Target, an outer membrane protein from Burkholderia: MRMPIIPTFLLALASVSANAATSITIDARQNCIQGALNPNSPYGAPATFQLAPGRYVMSLSSDSMSCSGGNVTPGCLIDGVIVQGGWGNARWGVSVRQQPIVVDVGGSGNANLWAYTSDDVCSDNSGQATLLIQQAN

Starting minibinder: GVVITLKPEGDEIVAKVKDDNGDPVKDITVEIKTNPDDTVTFTLTTKEGNILTLTLPKHGISLNRKALYFTDWLRLMGYPNIRAISGN

Folding the sequences together gives this model.
């Protein structure tokens, strides 16, 4: 009659499936940095997220980011974002485009990461991309 | 601080790494590679083992804009006294 409370246990198992992919929307204007290291930049701020230490595959999908008025010709398509993480002596950064890349996230706890694009004029940017992050084994 | 000067030489981009006095800096290297897919990869390596890798389109953005991306990346990565500028 006394069934053990099954399965707070199952929550641990469910996390395996839930961590297969993460997607983050990068907005060409809101996540655009205009001018180096200015927290009061006249434009946007990095998108922020966390990842546990591990190996990931990152790519962009659904990229419609434009440098001007929806123009996505090669000169105006914003075809990549910068992902950066680390702290202290383990700093790193990479560019992520449509072609998937492997990113190793180090440390002993969740890393705080930024994703952004950089432009000399952010205010006429438009569109978005999806930063897709998949845990690799 | 440290100034990385990006300069066109023919169809390639080269870098010089100097301090504010114009003296060469030995503890930071910048590798620049033109890729077959019409991109350029910048790789900064410090003696502490930090590696910053940025790949940008070769065409469609000017050398000044490439340097801006590199400077923004460096400063957001916590190198506020390292910047890139275009030469010439």
């Amino acid at each position: 009659m006394r069934m053990p409370i099954i399965p707070t246990f199952l929550l641990a198992l469910a996390s395996v499936s839930a961590n297969a992919a993460t997607s983050i929307t990068i907005d060409a204007r809101q996540n655009c940095i205009q001018g180096a290291l200015n927290p009061n930049s006249p434009y946007g701020a990095p998108a922020t997220f966390q990842l546990a230490p591990g190996r990931y595959v990152m790519s962009l999908s659904s990229d419609s980011m434009s440098c001007s008025g929806g123009n996505v010709t090669p000169g105006c398509l914003i075809d990549g974002v910068i992902v950066q993480g680390g702290w202290g002596n383990a700093r790193w950064g990479v560019s992520v485009r449509q072609q998937p890349i492997v990113v190793d996230v180090g440390g002993s706890g969740n890393a705080n990461l930024w994703a952004y694009t950089s432009d000399d004029v952010c205010s006429d940017n438009s569109g978005q991309a999806t930063l897709l992050i998949q845990q690799a084994n | 601080g440290v100034v990385i000067t990006l300069k066109p030489e023919g169809d390639e981009i080269v870098a010089k790494v100097k301090d504010d006095n114009g003296d060469p800096v030995k503890d930071i290297t910048v590798e620049i590679k033109t890729n077959p897919d019409d991109t350029v990869t910048f790789t900064l390596t410090t003696k502490e083992g930090n590696i910053l890798t940025l790949t940008l389109p070769k065409h469609g953005i000017s050398l000044n804009r490439k340097a801006l991306y590199f400077t923004d990346w460096l400063r957001l990565m916590g190198y506020p006294n390292i910047r890139a500028i275009s030469g010439n």

All structures and binding effects described here are computed predictions, not measurements.

## Candidate 1

What does I51L + W73K do to the starting binder?

Prediction: A large loss. The binder's helix residue Trp73 originally rests against target Ile82 and Gly93, while its strand residue Ile51 only grazes the target. The variant has no reliable pose. Burying a charge at 73 may be costly, but the two edits are not separated.

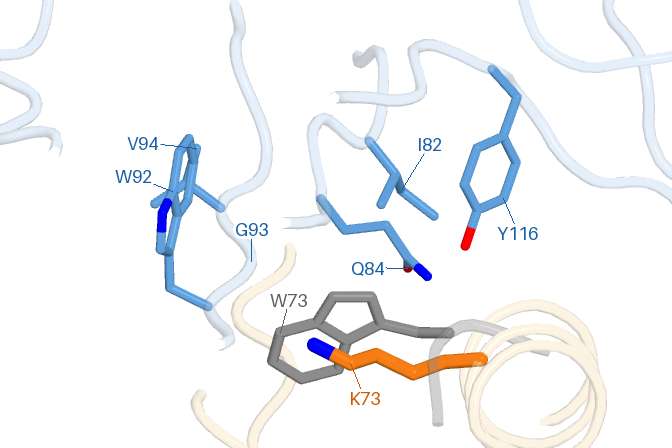
W73K near target Ile82, Trp92 and Gly93, with the old side chain gray, the new one orange and target residues blue. The close-ups each come from a single predicted structure, whose polar contacts are dashed; the discussion ignores those that don't recur across predictions.

## Candidate 2

How does the aromatic swap W73Y fare?

Prediction: It is expected to give a much weaker binder, which cannot be placed with confidence. Tyrosine's hydroxyl may be poorly accommodated on the nonpolar patch around target Ile82 and Gly93.

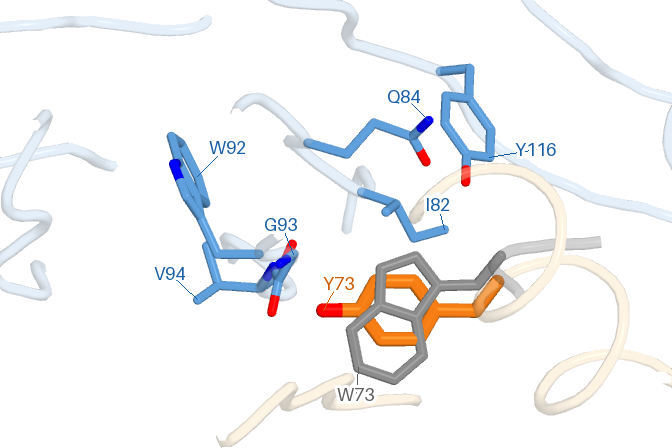
W73Y laid onto the earlier pose, near target Ile82, Gln84 and Gly93.

## Candidate 3

What about W73R at the same position?

Prediction: A large loss, with no dependable bound structure. Arginine is long but charged, and probably a poor substitute for a ring against target Ile82 and Gly93.

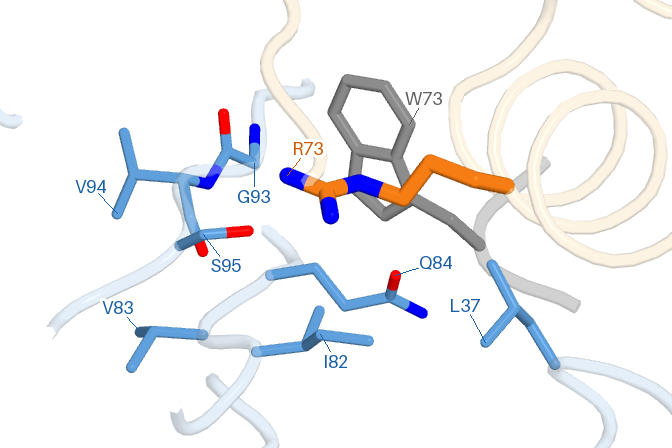
W73R beside target Ile82, Gln84 and Gly93.

## Candidate 4

What follows from R75F in the binder's helix?

Prediction: The edit is predicted to be very harmful. Binder Arg75 lies against Ala36 in a target loop, and with phenylalanine the pose becomes uncertain. This spot may prefer a flexible, polar side chain.

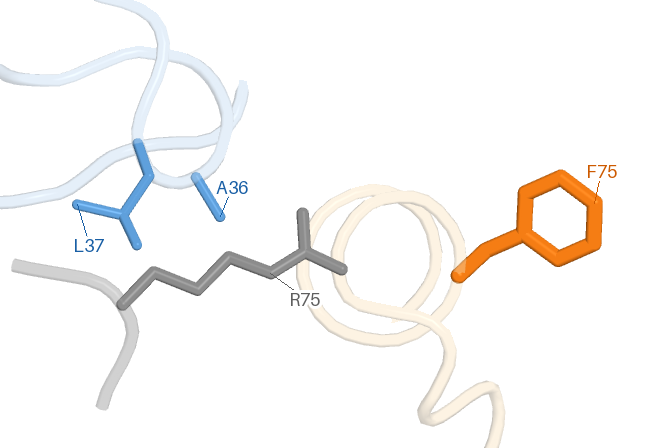
R75F laid onto the earlier pose, near target Ala36 and Leu37.

## Candidate 5

How does R75I compare with the best design so far?

Prediction: A much weaker binder is expected. No trustworthy pose shows what replaces the contact with target Ala36. Like phenylalanine, isoleucine lacks arginine's charge and hydrogen-bond donors, which may explain both results.

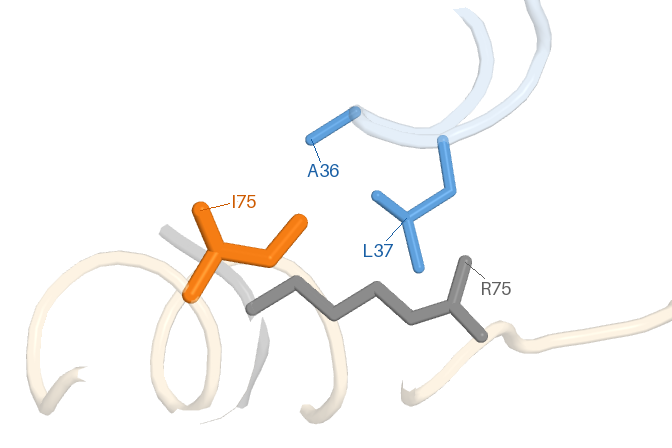
R75I beside target Ala36 and Leu37.

## Candidate 6

What is the effect of E48S in a binder loop?

Prediction: A large loss, so the starting sequence remains the best design so far. Binder Glu48 only brushes target Asn89, and the serine variant has no reliable placement. That faint contact does not explain the result.

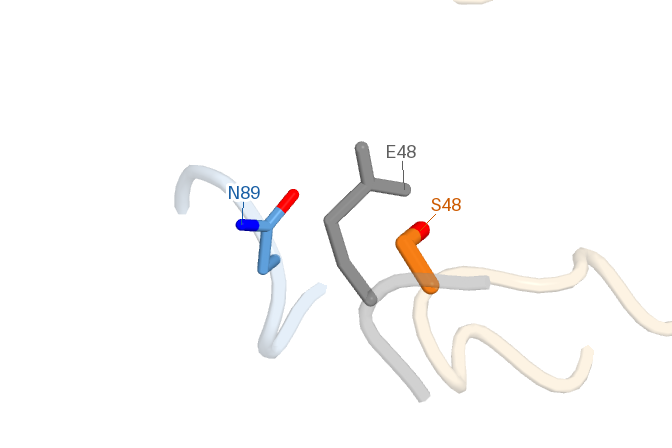
E48S near target Asn89.

## Candidate 7

What does M77N do in the binder's helix?

Prediction: A large gain, and the edit is carried forward. Binder Met77 lies against target Gln84, Arg91 and Trp92, with a backbone hydrogen bond to Arg91. Asn77 stays against Arg91 and hydrogen-bonds to Gln84, so a compact amide seems to suit these polar neighbors.

Elsewhere, binder Gly49 and Ile51 gain backbone hydrogen bonds with target Asn89, while binder Thr55 and Tyr69 lose their bonds to target Ser95 and Ser118, respectively.

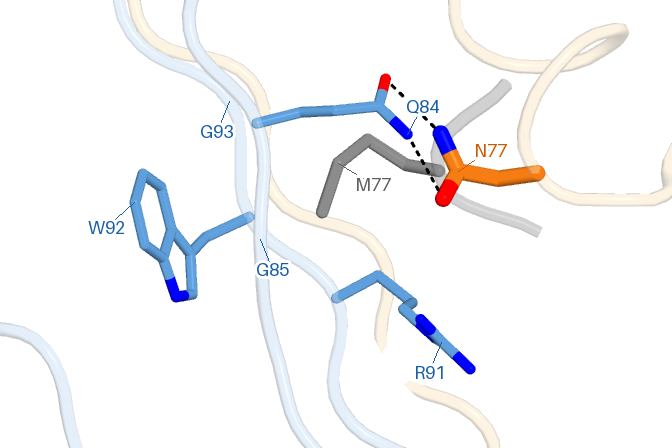
M77N among target Gln84, Arg91 and Trp92.

## Candidate 8

How does adding a charge with G60E affect the design?

Prediction: Essentially no change, and the edit is not kept. The binder's loop residue Gly60 has no steady partner, whereas Glu60 forms a salt bridge with target Arg97. Exposed charge pairs often add little because water competes for them.

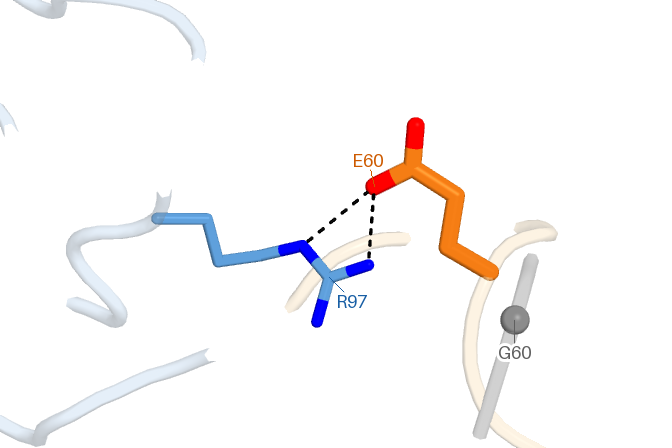
G60E beside target Arg97.

## Candidate 9

What happens with Y69I in the binder's helix?

Prediction: The edit is predicted to be helpful and joins M77N. Binder Tyr69 touches target Ile82 and Ser118, while Ile69 touches only Ile82. Binder Arg75 also gains a hydrogen bond to the backbone of target Gly35. A smaller side chain may let the helix settle better.

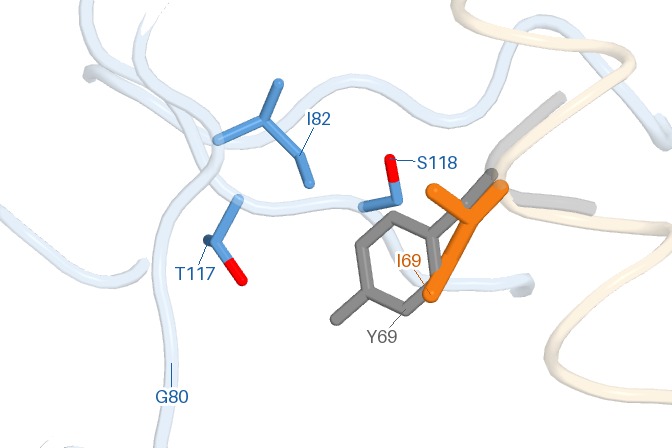
Y69I near target Ile82 and Ser118.

## Candidate 10

How does D72G + L76V fare?

Prediction: A much weaker binder is expected, with no credible pose. Binder Asp72 hydrogen-bonds to target Ser118 and the backbone of Gly35 and Ala36, while binder Leu76 meets target Trp114 and Tyr116. Glycine removes the carboxylate, valine has less reach, and both are poorer helix formers. Either edit could be responsible.

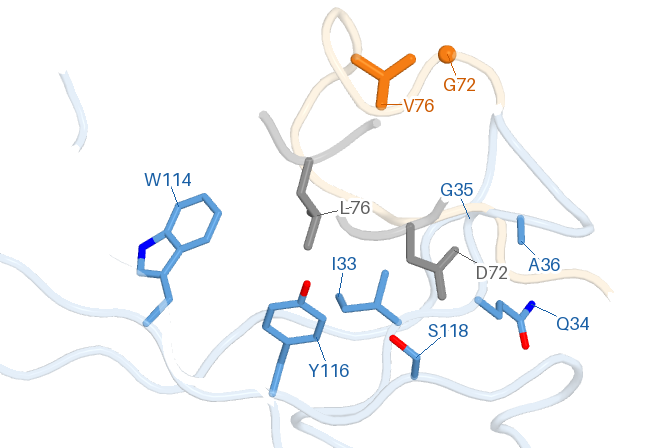
D72G + L76V laid onto the earlier pose, near target Gly35, Ala36, Trp114, Tyr116 and Ser118.

## Candidate 11

What does N64R + W73F do?

Prediction: A gain, and both edits are carried forward. Binder Asn64 has no steady contact, but Arg64 forms a salt bridge with target Asp120. Binder Phe73 covers target Gln84, Trp92 and Gly93, as Trp73 does just before the edit, offering a ring without tyrosine's hydroxyl. Neither edit can be credited alone.

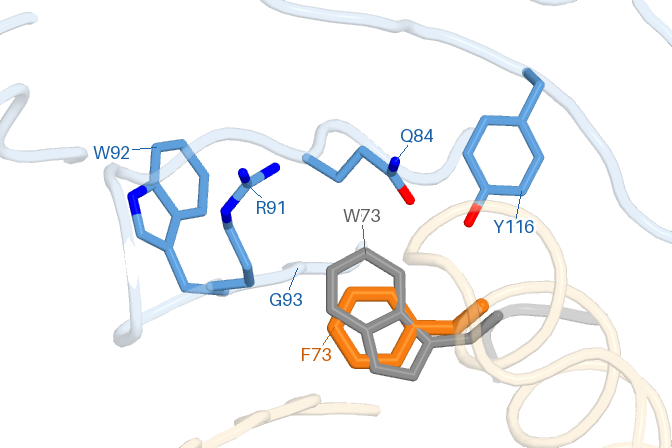
W73F against target Gln84, Trp92 and Gly93.

## Candidate 12

What is the effect of I51E in the binder's strand?

Prediction: It is predicted to be harmless, but is not adopted. Ile51 and Glu51 both pair with target Asn89 and Arg91 backbone to backbone, which probably makes the side chain secondary.

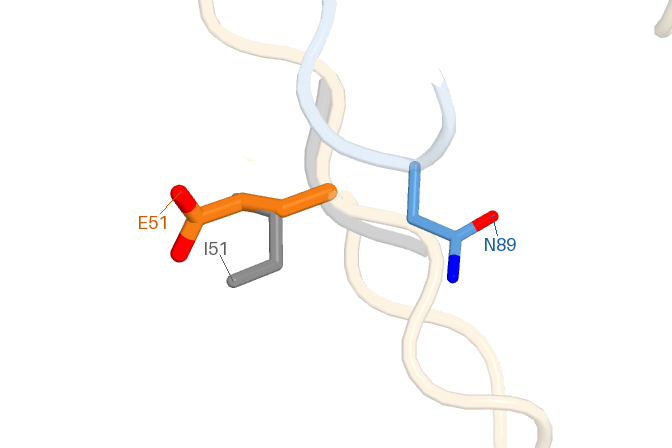
I51E near target Asn89.

## Candidate 13

And T53E, further along that strand?

Prediction: Binding is expected to stay about the same, and Thr53 is retained. Either residue hydrogen-bonds through its main chain to that of target Arg91 and Gly93, so the strand pairing here survives.

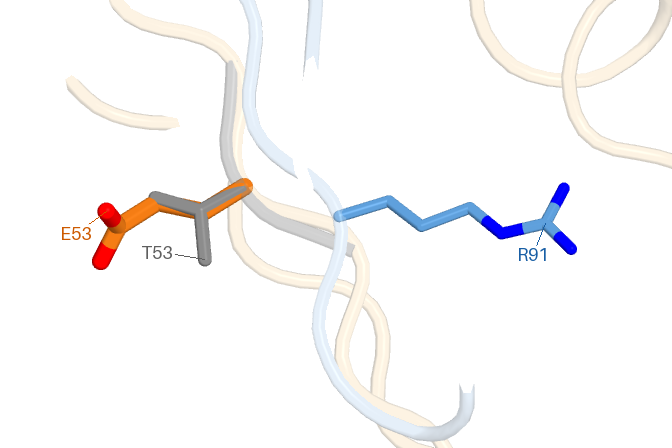
T53E beside target Arg91.

## Candidate 14

How does P57Y + F73I compare with the best design so far?

Prediction: A large loss. Binder Tyr57 keeps proline's contacts with target Ser95 and Arg97 and adds a backbone hydrogen bond to Ser95. Binder Ile73 touches target Ile82 instead of Gln84, Trp92 and Gly93, and binder Leu68 loses target Ser118 and Asp120. Removing the ring may unseat the helix, though P57Y could contribute.

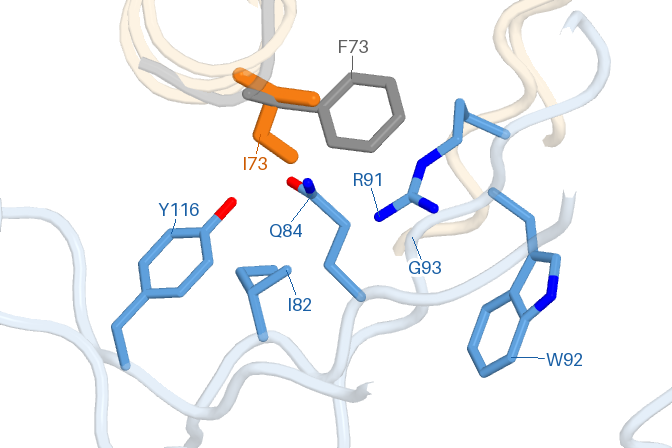
F73I among target Ile82, Gln84, Trp92 and Gly93.

## Candidate 15

What follows from L56Y + D72K?

Prediction: The pair is predicted to be very harmful. Binder Leu56 hardly reaches the target, whereas Tyr56 meets target Asp79, Ser95 and Arg97. Binder Lys72 touches target Ile33 and Tyr116 but lacks aspartate's hydrogen bonds. The pose shifts, and the binder's strand pairs further along the target's. Charge reversal is a plausible cause, as is the added bulk at 56.

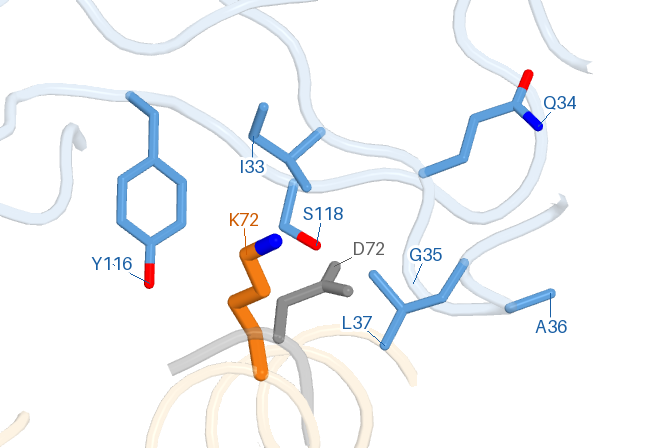
D72K near target Ile33, Gly35, Ala36, Tyr116 and Ser118.

## Candidate 16

What does R65Q do in the binder's helix?

Prediction: No appreciable change, and Arg65 stays. It forms a salt bridge with target Asp119 and a hydrogen bond to the backbone of Ser118, while Gln65 has no lasting contact. These interactions appear dispensable.

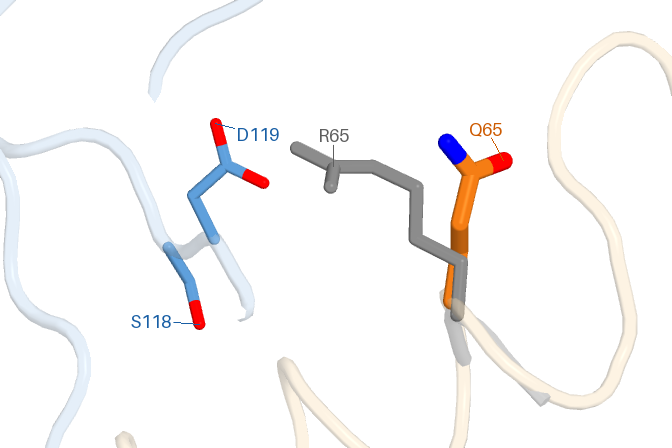
R65Q near target Ser118 and Asp119.

## Candidate 17

How does L54Q + L76W fare?

Prediction: This candidate is expected to be a far weaker binder. Binder Gln54 touches target Gly93, as leucine does. Binder Trp76 keeps target Pro46 but trades Trp114 and Tyr116 for Ile33, and binder Arg75 loses its hydrogen bond to target Pro39. Tryptophan may be too large, or glutamine too polar.

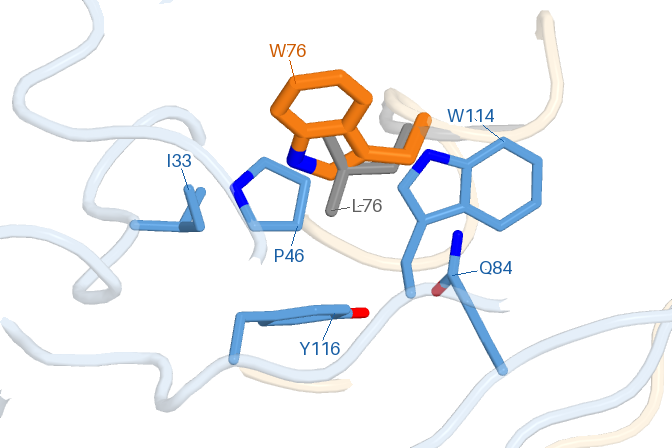
L76W among target Ile33, Pro46, Trp114 and Tyr116.

## Candidate 18

What happens with I51S?

Prediction: The edit is neutral and is not kept. Binder Ser51 preserves isoleucine's backbone bonds with target Asn89 and Arg91, again suggesting that the main chain matters most here.

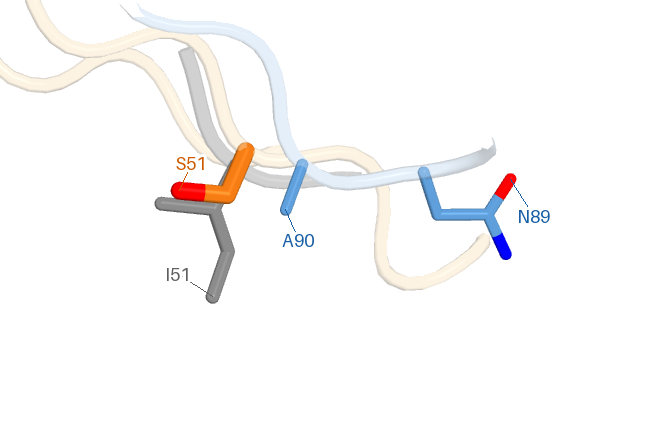
I51S near target Asn89 and Ala90.

## Candidate 19

What is the effect of I69Q + N77Q?

Prediction: The pair is predicted to be harmless, but is not carried forward. Binder Gln69 keeps isoleucine's contacts with target Ile82 and Ser118. Binder Gln77 still touches target Arg91 but lacks asparagine's hydrogen bond to Gln84. Unless the edits offset each other, neither that bond nor a nonpolar residue at 69 seems essential.

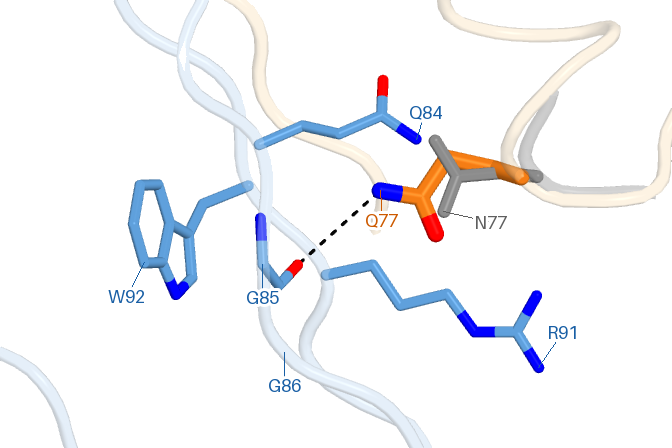
N77Q near target Gln84, Arg91 and Trp92.

## The best design overall

Candidate 11 carries N64R + Y69I + W73F + M77N. It has a confidently modelled interface and is expected to be a much stronger binder than the start.

Its sequence: GVVITLKPEGDEIVAKVKDDNGDPVKDITVEIKTNPDDTVTFTLTTKEGNILTLTLPKHGISLRRKALIFTDFLRLNGYPNIRAISGN

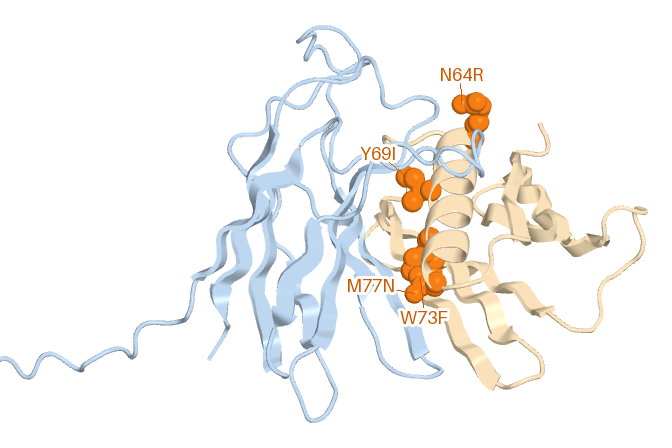
The whole final complex, with the target pale blue, the binder pale orange and side chains that differ from the start as orange spheres.

## What this target wants from a binder

The predictions favor a strand and a helix working together. Binder positions 51, 53 and 55 pair through their backbone with the target stretch from Asn89 to Ser95, and the side-chain edits tried alone at 51 and 53 are tolerated.

The binder's helix is more selective. The predictions favor Asp72 for hydrogen bonds to target Gly35, Ala36 and Ser118, phenylalanine or tryptophan at 73 over target Gly93, Arg75 beside the target loop, and Leu76 against target Trp114 and Tyr116. They also favor an amide at 77 and something smaller than tyrosine at 69. Arg64 opposite target Asp120 may help, although salt bridges at binder positions 60 and 65 make little difference.

They argue against tyrosine or arginine at binder position 73, nonpolar replacements at 75, and serine at 48. Lysine or isoleucine at 73, replacing Asp72 and resizing Leu76 also look best avoided, though that evidence comes only from paired edits.